User: A cysteine at the end of a helix marks one edge of the site on my target, a bacterial response regulator receiver domain-containing protein. I have a 69-residue minibinder for it.

Target: MPIRQKIVAVVDDDRSMLKAIERLLGARGFRVEVSLSAEAFLASGASEYADCLLLDIQLGQMSGLELRRQLAKCGCTIPVIFITAVDAESTRQEALKAGCAGFLRKPFPSHLLFAAIQKALG

Starting design: SEEEERERIREIYERIHSALRKIFLRVMSNNPGLSKEEYEFVIEVYLKMNRGLRRMLEEMLEEVERRAQ

In silico complex, binder last:
Amino acid sequence: MPIRQKIVAVVDDDRSMLKAIERLLGARGFRVEVSLSAEAFLASGASEYADCLLLDIQLGQMSGLELRRQLAKCGCTIPVIFITAVDAESTRQEALKAGCAGFLRKPFPSHLLFAAIQKALG
Amino acid sequence: SEEEERERIREIYERIHSALRKIFLRVMSNNPGLSKEEYEFVIEVYLKMNRGLRRMLEEMLEEVERRAQ
């Protein structure tokens, strides 16, 4: 039986970060789908088929925390790993309240990203 | 062939999804003064529509497979 390629969606308004993550995860055999905004991610439909979501908390109009809450309200069960440059305990607590499979602070070493994704995929 | 029929079905799905995506993005970009409730409502409707469209695709592909048996 063929092994299905896992799909990781990534939402971050930093183009360089998206490109770096796409290369890193692509080398590990993941299909990577990137979006520059919460709205672009929603428009893509990836919430219906991605196996895992890497979600930056600091986004433009809609924050990553707001996006996570909206997805949960609408019945989406995709595991979410938050990423953030902000080192604030209140942000960490909000992420935990919103529910997450992981939490990574930028910059993060690649092995922590891989570990978080593997844990989220089960 | 069965594979050609499945590919045609996927192509129709992609065309419909592309149209829905364009409408969604236009609504979100043309209405910067939406209230929080209006913003959440538009997102909810769009997500439900996408879920329904994907379910329809899956059902059509399953029907093709059933007819091949």

How do they meet?

Reply: The structures and binding changes here are all computed predictions, not laboratory measurements. From the binder's first helix, R21, F24 and L25 gather around target A43. On its second helix, Y39 hydrogen-bonds to target E39, while I43, Y46 and L47 cover target L42. Binder E44, L47 and R51 meet that cysteine, target C74, and binder R51 and R54 reach target E48.

User: Does the first trial, L25K, E40D and N50Y, leave affinity intact?

Reply: No, predicted affinity drops. Originally, binder L25 rests on target A43, E40 meets target Q70, and N50 grazes target L42 and G45. The variant cannot be placed reliably, so its contacts are unknown and no single mutation takes the blame.

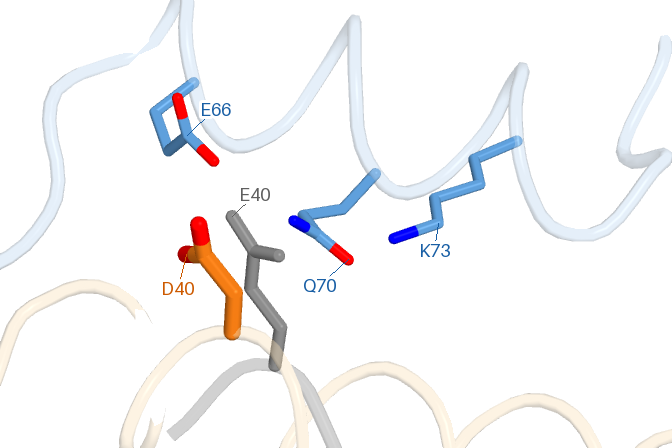
Binder E40D near target E66, Q70 and K73, with the old side chain gray, the new one orange and target residues blue. Dashes in these pictures mark polar contacts in a single prediction; the text goes by what most predictions agree on, which may be fewer bonds.

User: Compared with the starting design, do F24N, I43S and L47G improve binding?

Reply: No, predicted binding declines. All three original side chains lie against target L42. No dependable arrangement emerges for the variant, but smaller or more polar replacements plausibly strip that leucine of its hydrophobic cover, and glycine may also loosen the helix.

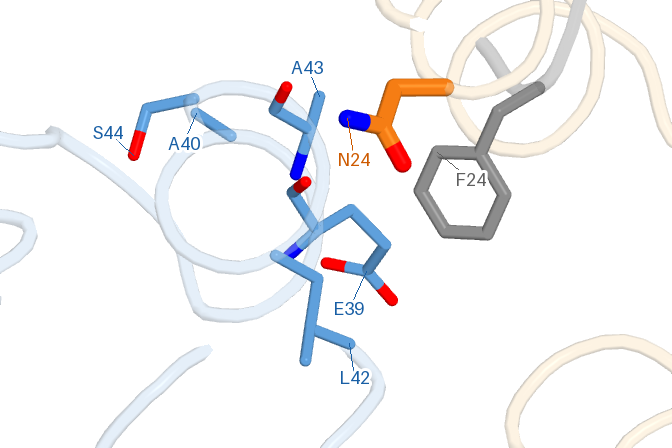
Binder F24N, laid onto the earlier pose, beside target E39, L42 and A43.

User: With F24N, K36R and E40N, would the binder hold on more firmly?

Reply: No, less firmly, by prediction. Binder F24 gives up the ring that covers target L42 and A43. On the second helix, K36 only brushes target E66, while E40 hydrogen-bonds with target Q70. The new contacts are uncertain, though F24N is common to this loss and the previous one.

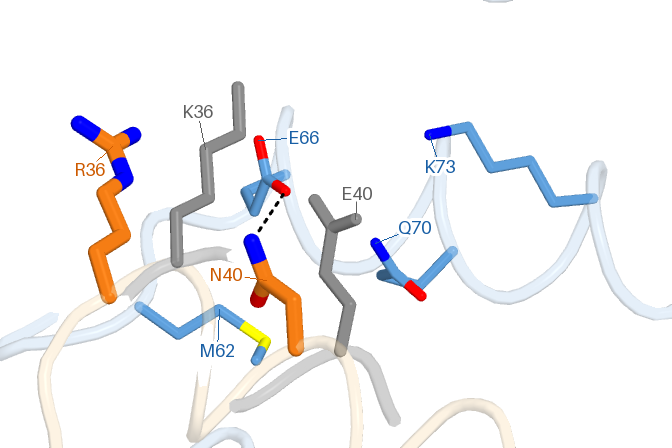
Binder E40N and K36R with target M62, E66, Q70 and K73.

User: Evaluate M28L with N50I: better binder, worse or equivalent?

Reply: A better binder in the prediction, and both mutations carry forward. Binder M28 hardly reaches target E39, whereas L28 settles against it. I50 trades asparagine's glancing contacts for packing on target E48, and binder Y46 gains a hydrogen bond to the target L42 backbone. Both new side chains may suit the carbon stems of these glutamates, but their contributions cannot be separated.

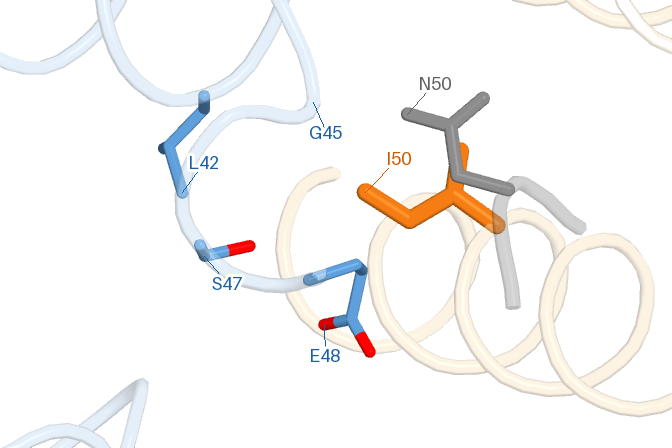
Binder N50I among target L42, G45, S47 and E48.

User: What's the likely effect of H17N and R51E?

Reply: Likely a loss in predicted binding. Binder R51 forms a salt bridge with target E48 and hydrogen-bonds to the backbone of target C74 and G75; E51 merely rests on C74. Binder position 17 makes only faint contact either way. The binder shifts, and its Y46 loses target A43. Placing a negative charge near an acidic partner is a plausible cause.

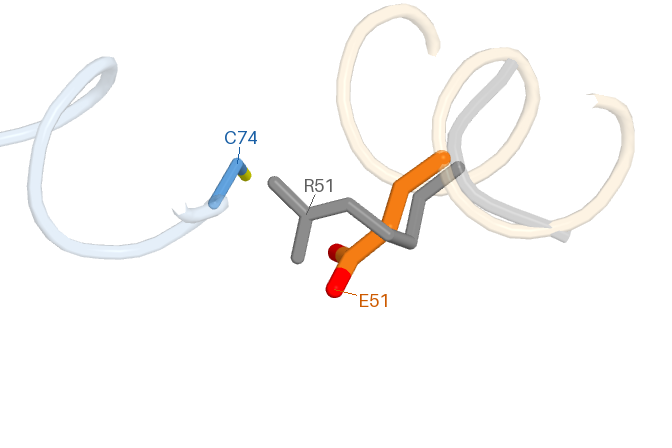
Binder R51E near target C74, with the old binder laid onto the new pose.

User: Imagine the best design so far with only R21Y and R51K changed. How does its affinity compare?

Reply: Predicted affinity is far lower, with no trustworthy placement. Lysine keeps the charge of binder R51, but may not reproduce its simultaneous reach to target E48 and the nearby backbone. Tyrosine could also crowd target A43, where binder R21 lies.

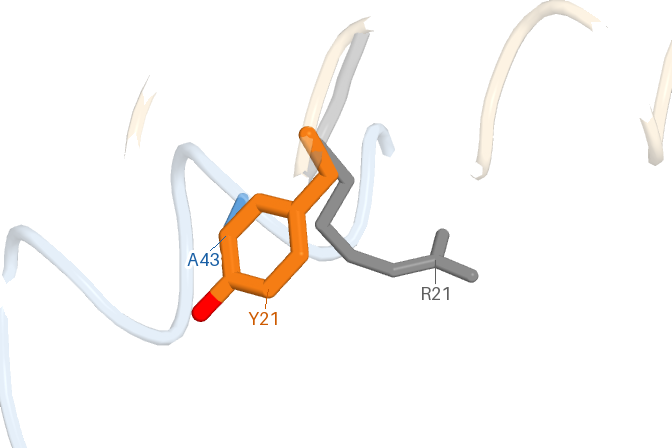
Binder R21Y, laid onto the earlier pose, beside target A43.

User: Does affinity survive E40V, I43V and R54L?

Reply: No, computed affinity falls sharply. Along the second helix, binder E40 touches target Q70, I43 covers target L42 and M62, and R54 lies on target E48 and Y49. The variant's contacts are unresolved. Losing a positive charge beside target E48 may matter, but the trial isolates nothing.

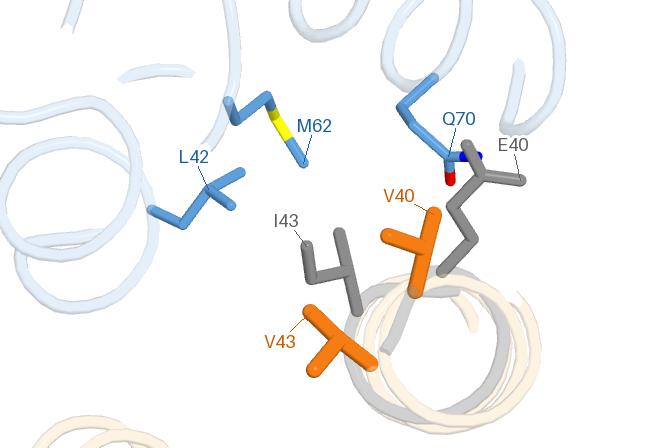
Binder I43V and E40V, laid onto the earlier pose, with target L42, M62 and Q70.

User: Does the version with Y39R, E44S and I50N improve on the best design so far?

Reply: No, modelled binding declines steeply. Beforehand, binder Y39 hydrogen-bonds to target E39 and leans on target M62, E44 meets target C74, and I50 rests against target E48. Where the replacements sit is uncertain. Returning to asparagine undoes one of the two accepted mutations and may give up its nonpolar packing.

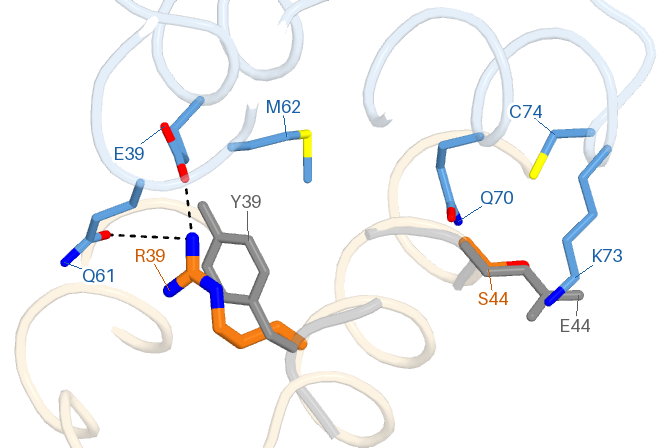
Binder Y39R and E44S with target E39, M62, Q70 and C74.

User: Would Y39F with E40S make the binder grip more firmly?

Reply: No, it is expected to grip much less firmly. Phenylalanine lacks the hydroxyl that lets binder Y39 hydrogen-bond to target E39, and serine has less reach than binder E40 toward target Q70. Without a reliable structure, it is unclear why the loss is so large.

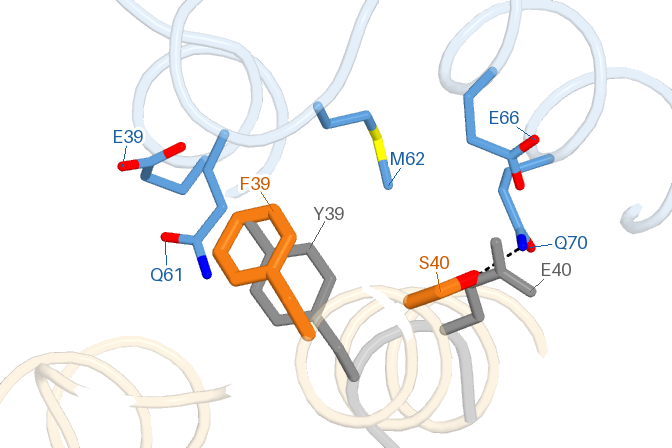
Binder Y39F and E40S near target E39, M62, E66 and Q70.

User: How do R21E and I50F rate: better, worse or equivalent?

Reply: A far worse binder, as computed. Binder R21 lies against target A43, and binder I50 against target E48. The variant finds no convincing position. Glutamate adds negative charge facing an already acidic site, and a rigid phenyl ring may not fit where isoleucine does; either could contribute.

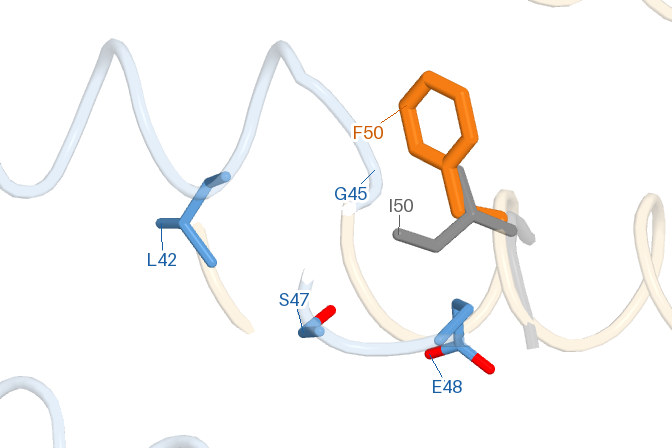
Binder I50F among target L42, G45, S47 and E48.

User: What should I expect from R26A, E44S and Y46H?

Reply: A predicted gain in binding, so all three join the best design so far. Binder position 26 has no lasting target contact in either form, and S44 only skims target C74, where E44 packs. H46 keeps tyrosine's hydrogen bond to the target L42 backbone and still touches target A43, but loses the bond to it. Elsewhere, binder H17 gains a hydrogen bond to the target S44 backbone, and binder E40 gains one to target Q70. The smaller ring may let the helices settle more favorably, though no mutation is tested alone.

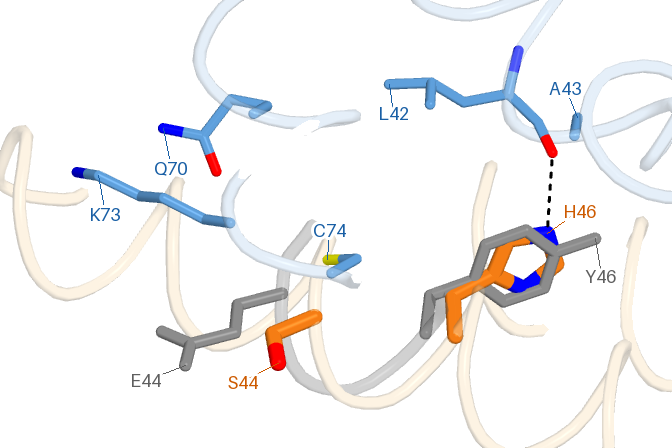
Binder Y46H and E44S with target L42, A43, Q70 and C74.

User: Suppose that design differs only by L47M, I50L and R51E. Where does its affinity stand?

Reply: Much lower, in the prediction. Binder L47 spans target L42 and C74, while I50 and R51 both engage target E48. No new contacts can be trusted. The first two mutations stay hydrophobic but alter shape, and R51E again removes the salt bridge, making the charge reversal a reasonable suspect.

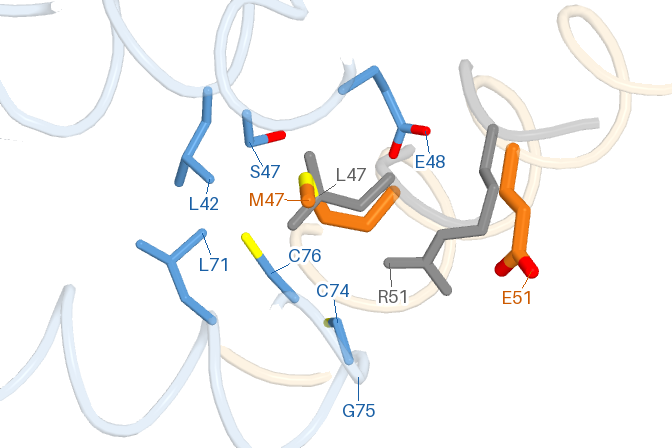
Binder L47M and R51E near target L42, E48, L71 and C74.

User: Do F24D, Y39M and L47F preserve affinity?

Reply: No, modelled affinity drops heavily, and the variant's placement is unreliable. Aspartate would put a negative charge where binder F24 covers target E39, L42 and A43. Methionine cannot copy the hydrogen bond from binder Y39 to target E39, and phenylalanine may be too bulky for binder L47's place between target L42 and C74.

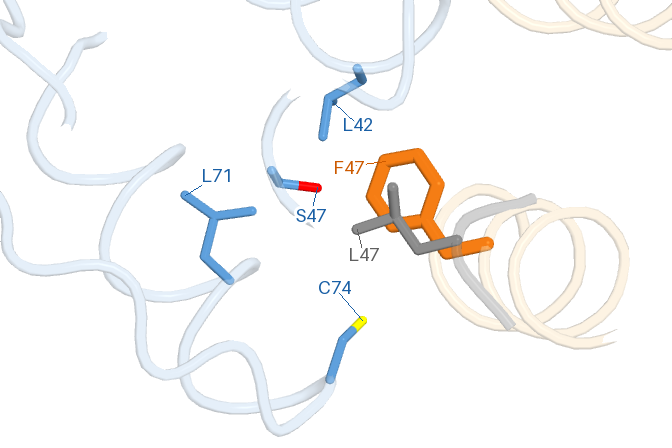
Binder L47F, laid onto the earlier pose, with target L42, S47, L71 and C74.

User: Against the best design so far, is binding improved by V27I, Y39R and I43T?

Reply: No, predicted binding is on a par, and the mutations are not kept. Binder position 27 stays out of steady contact. R39 loses tyrosine's hold on target E39 and M62, while T43 keeps target L42 but lets go of target Q70. Binder L28, E40 and L47 also lose contacts. These losses do not explain the even outcome, but they suggest that binder Y39 is not indispensable.

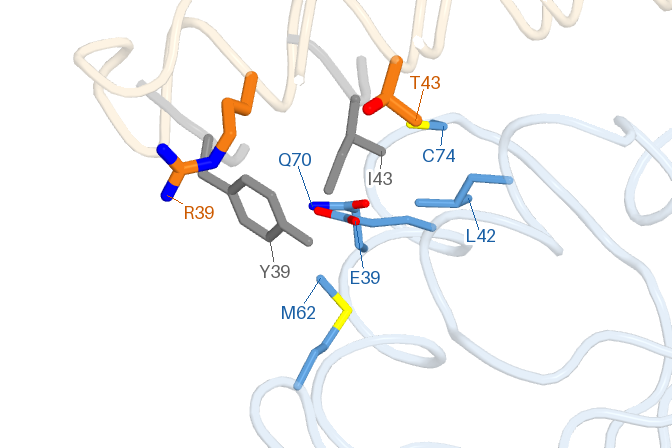
Binder I43T and Y39R with target E39, L42, M62 and Q70.

User: Given R21A, L28I and I43V, would the binder hold the target more tightly?

Reply: Yes, it is predicted to hold more tightly, and all three carry forward. Binder A21 still touches target A43 but gives up arginine's contact with target S44. Binder H17 now packs on that serine and hydrogen-bonds to the target A43 backbone, perhaps because alanine leaves it room. I28 draws back from target E39 as binder L25 reaches it. V43 keeps target L42 but not Q70, and binder H46 slips off target A43. The credit belongs to the combination.

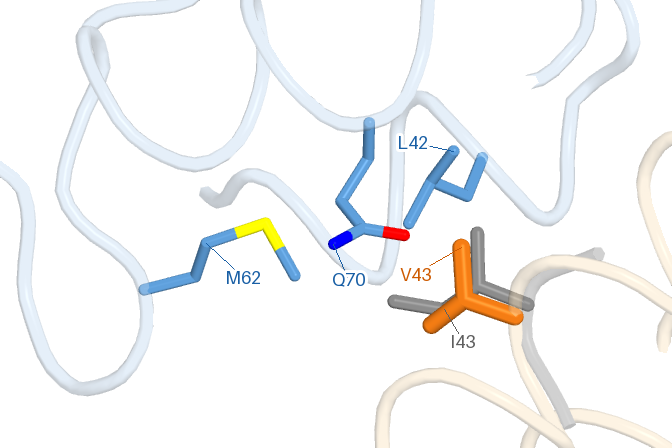
Binder I43V beside target L42, M62 and Q70.

User: Judge L25R, Y39L and R54V: better, worse or equivalent?

Reply: Far worse in predicted binding. Binder L25 sits on target E39 and A43, Y39 bonds to target E39, and R54 stretches over target E48 and Y49. The variant has no dependable structure to compare. This is another large loss in which a nonpolar residue replaces binder R54, hinting that its length or charge matters.

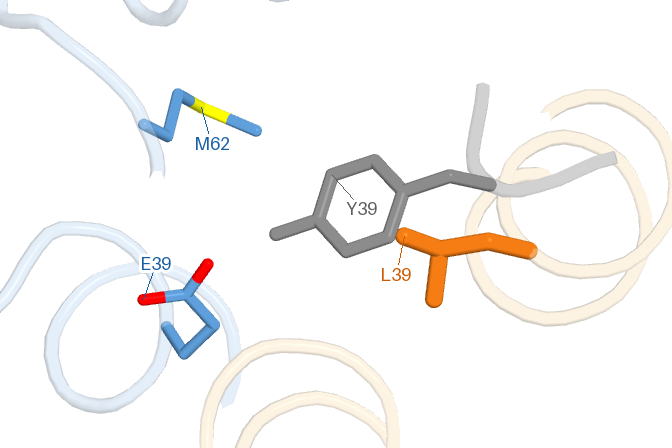
Binder Y39L, laid onto the earlier pose, near target E39 and M62.

User: What is the probable effect of I28L, S44H and K48V?

Reply: A gain in computed binding, making this the best design so far. Restoring binder L28 restores packing on target E39. H44 lies against target C74, which serine only grazes, and V48 brushes the same cysteine, where lysine has no steady contact. Binder V43 also gains target M62, and binder L47 gains target Q70. Fuller packing on both sides of the site is a plausible explanation.

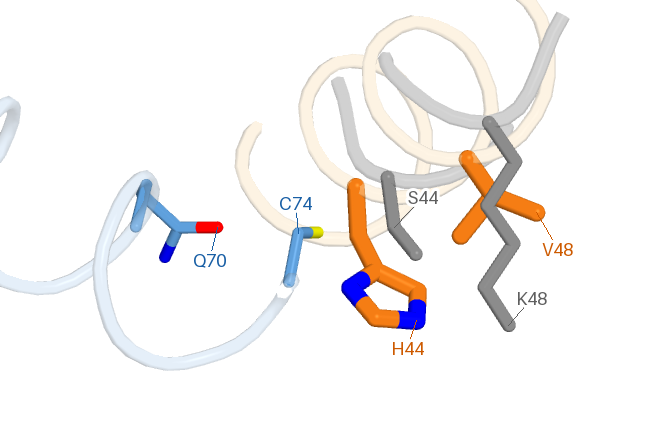
Binder S44H and K48V with target Q70 and C74.

User: Picture that design with just Y39K, E40H and H46T. How does affinity compare?

Reply: Expected affinity is far lower. Binder Y39 engages target E39 and M62, E40 by now scarcely reaches target Q70, and H46 both rests on target L42 and hydrogen-bonds to its backbone. The new arrangement is uncertain, but threonine may be too short to make the bond that histidine and tyrosine can both supply.

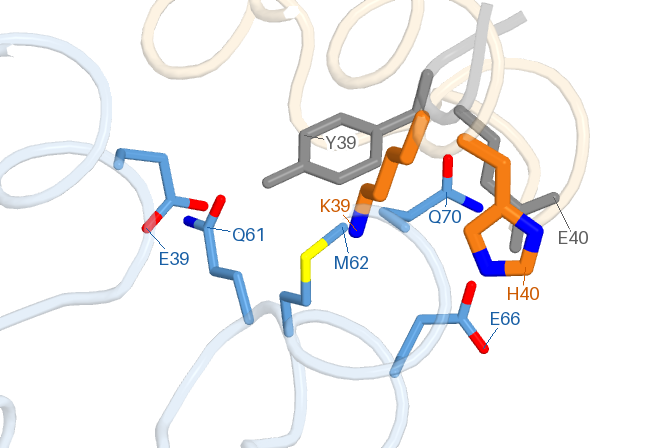
Binder Y39K and E40H near target E39, M62, E66 and Q70.

User: Is affinity intact after F24W, H44Q and R54H?

Reply: No, predicted affinity falls a long way, and the variant cannot be positioned with confidence. Tryptophan may overfill binder F24's place against target E39, L42 and A43. Glutamine removes the binder ring lying on target C74, and histidine, shorter and mostly neutral, may be a poor substitute for binder R54 beside target E48.

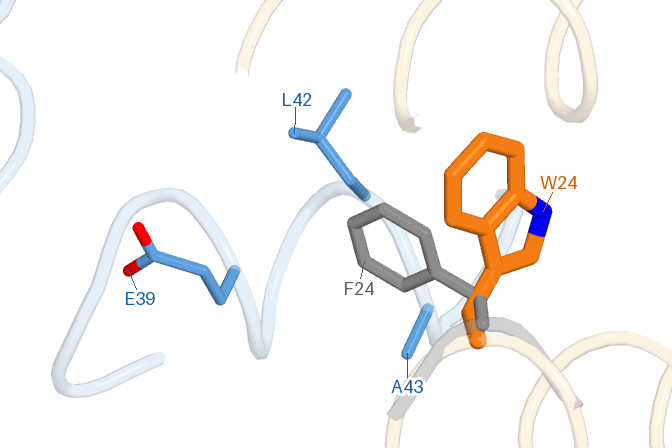
Binder F24W, laid onto the earlier pose, beside target E39, L42 and A43.

User: Which design is best overall?

Reply: The one from the trial of I28L, S44H and K48V. Relative to the start, it carries R21A, R26A, M28L, I43V, E44H, Y46H, K48V and N50I. Its predicted binding is far better, and its interface is modelled with confidence.

Final design: SEEEERERIREIYERIHSALAKIFLAVLSNNPGLSKEEYEFVVHVHLVMIRGLRRMLEEMLEEVERRAQ

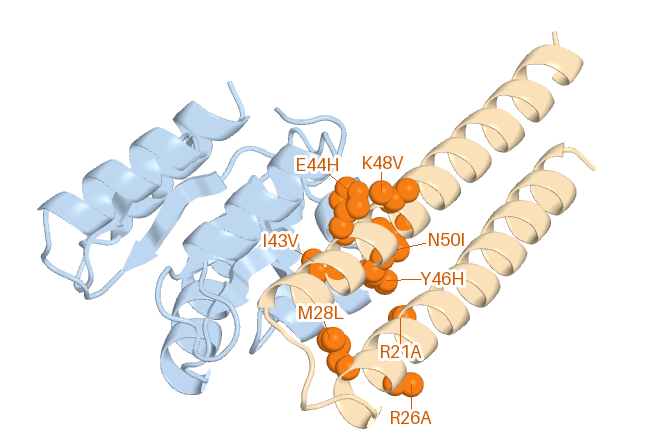
The whole final complex, with the target pale blue, the binder pale orange and the side chains that differ from the start as orange spheres.

User: So what does this target want from a binder?

Reply: The predictions favor hydrophobic cover for target L42 and A43, ringed by polar contacts, although every trial combines mutations, so single-position preferences are inferences. Binder F24, V43 and L47 supply that cover, helped by a small A21 and by L25. Binder H17 and H46 hydrogen-bond to the backbone of the same patch, and H44 joins L47 against target C74.

At target E48, the predictions favor isoleucine at binder position 50 and arginines at 51 and 54, with R51 also bonding to the backbone of target C74 and G75. At target E39, the best design uses binder L28 and Y39, though one variant loses that tyrosine without a predicted cost.

What they disfavor on the binder is replacing F24 with something polar or larger, changing L47, putting a positive charge at 25 or an aromatic ring at 50, and giving up R51 or R54. Every variant that replaces binder E40 also fares worse, although its modest contacts do not explain why.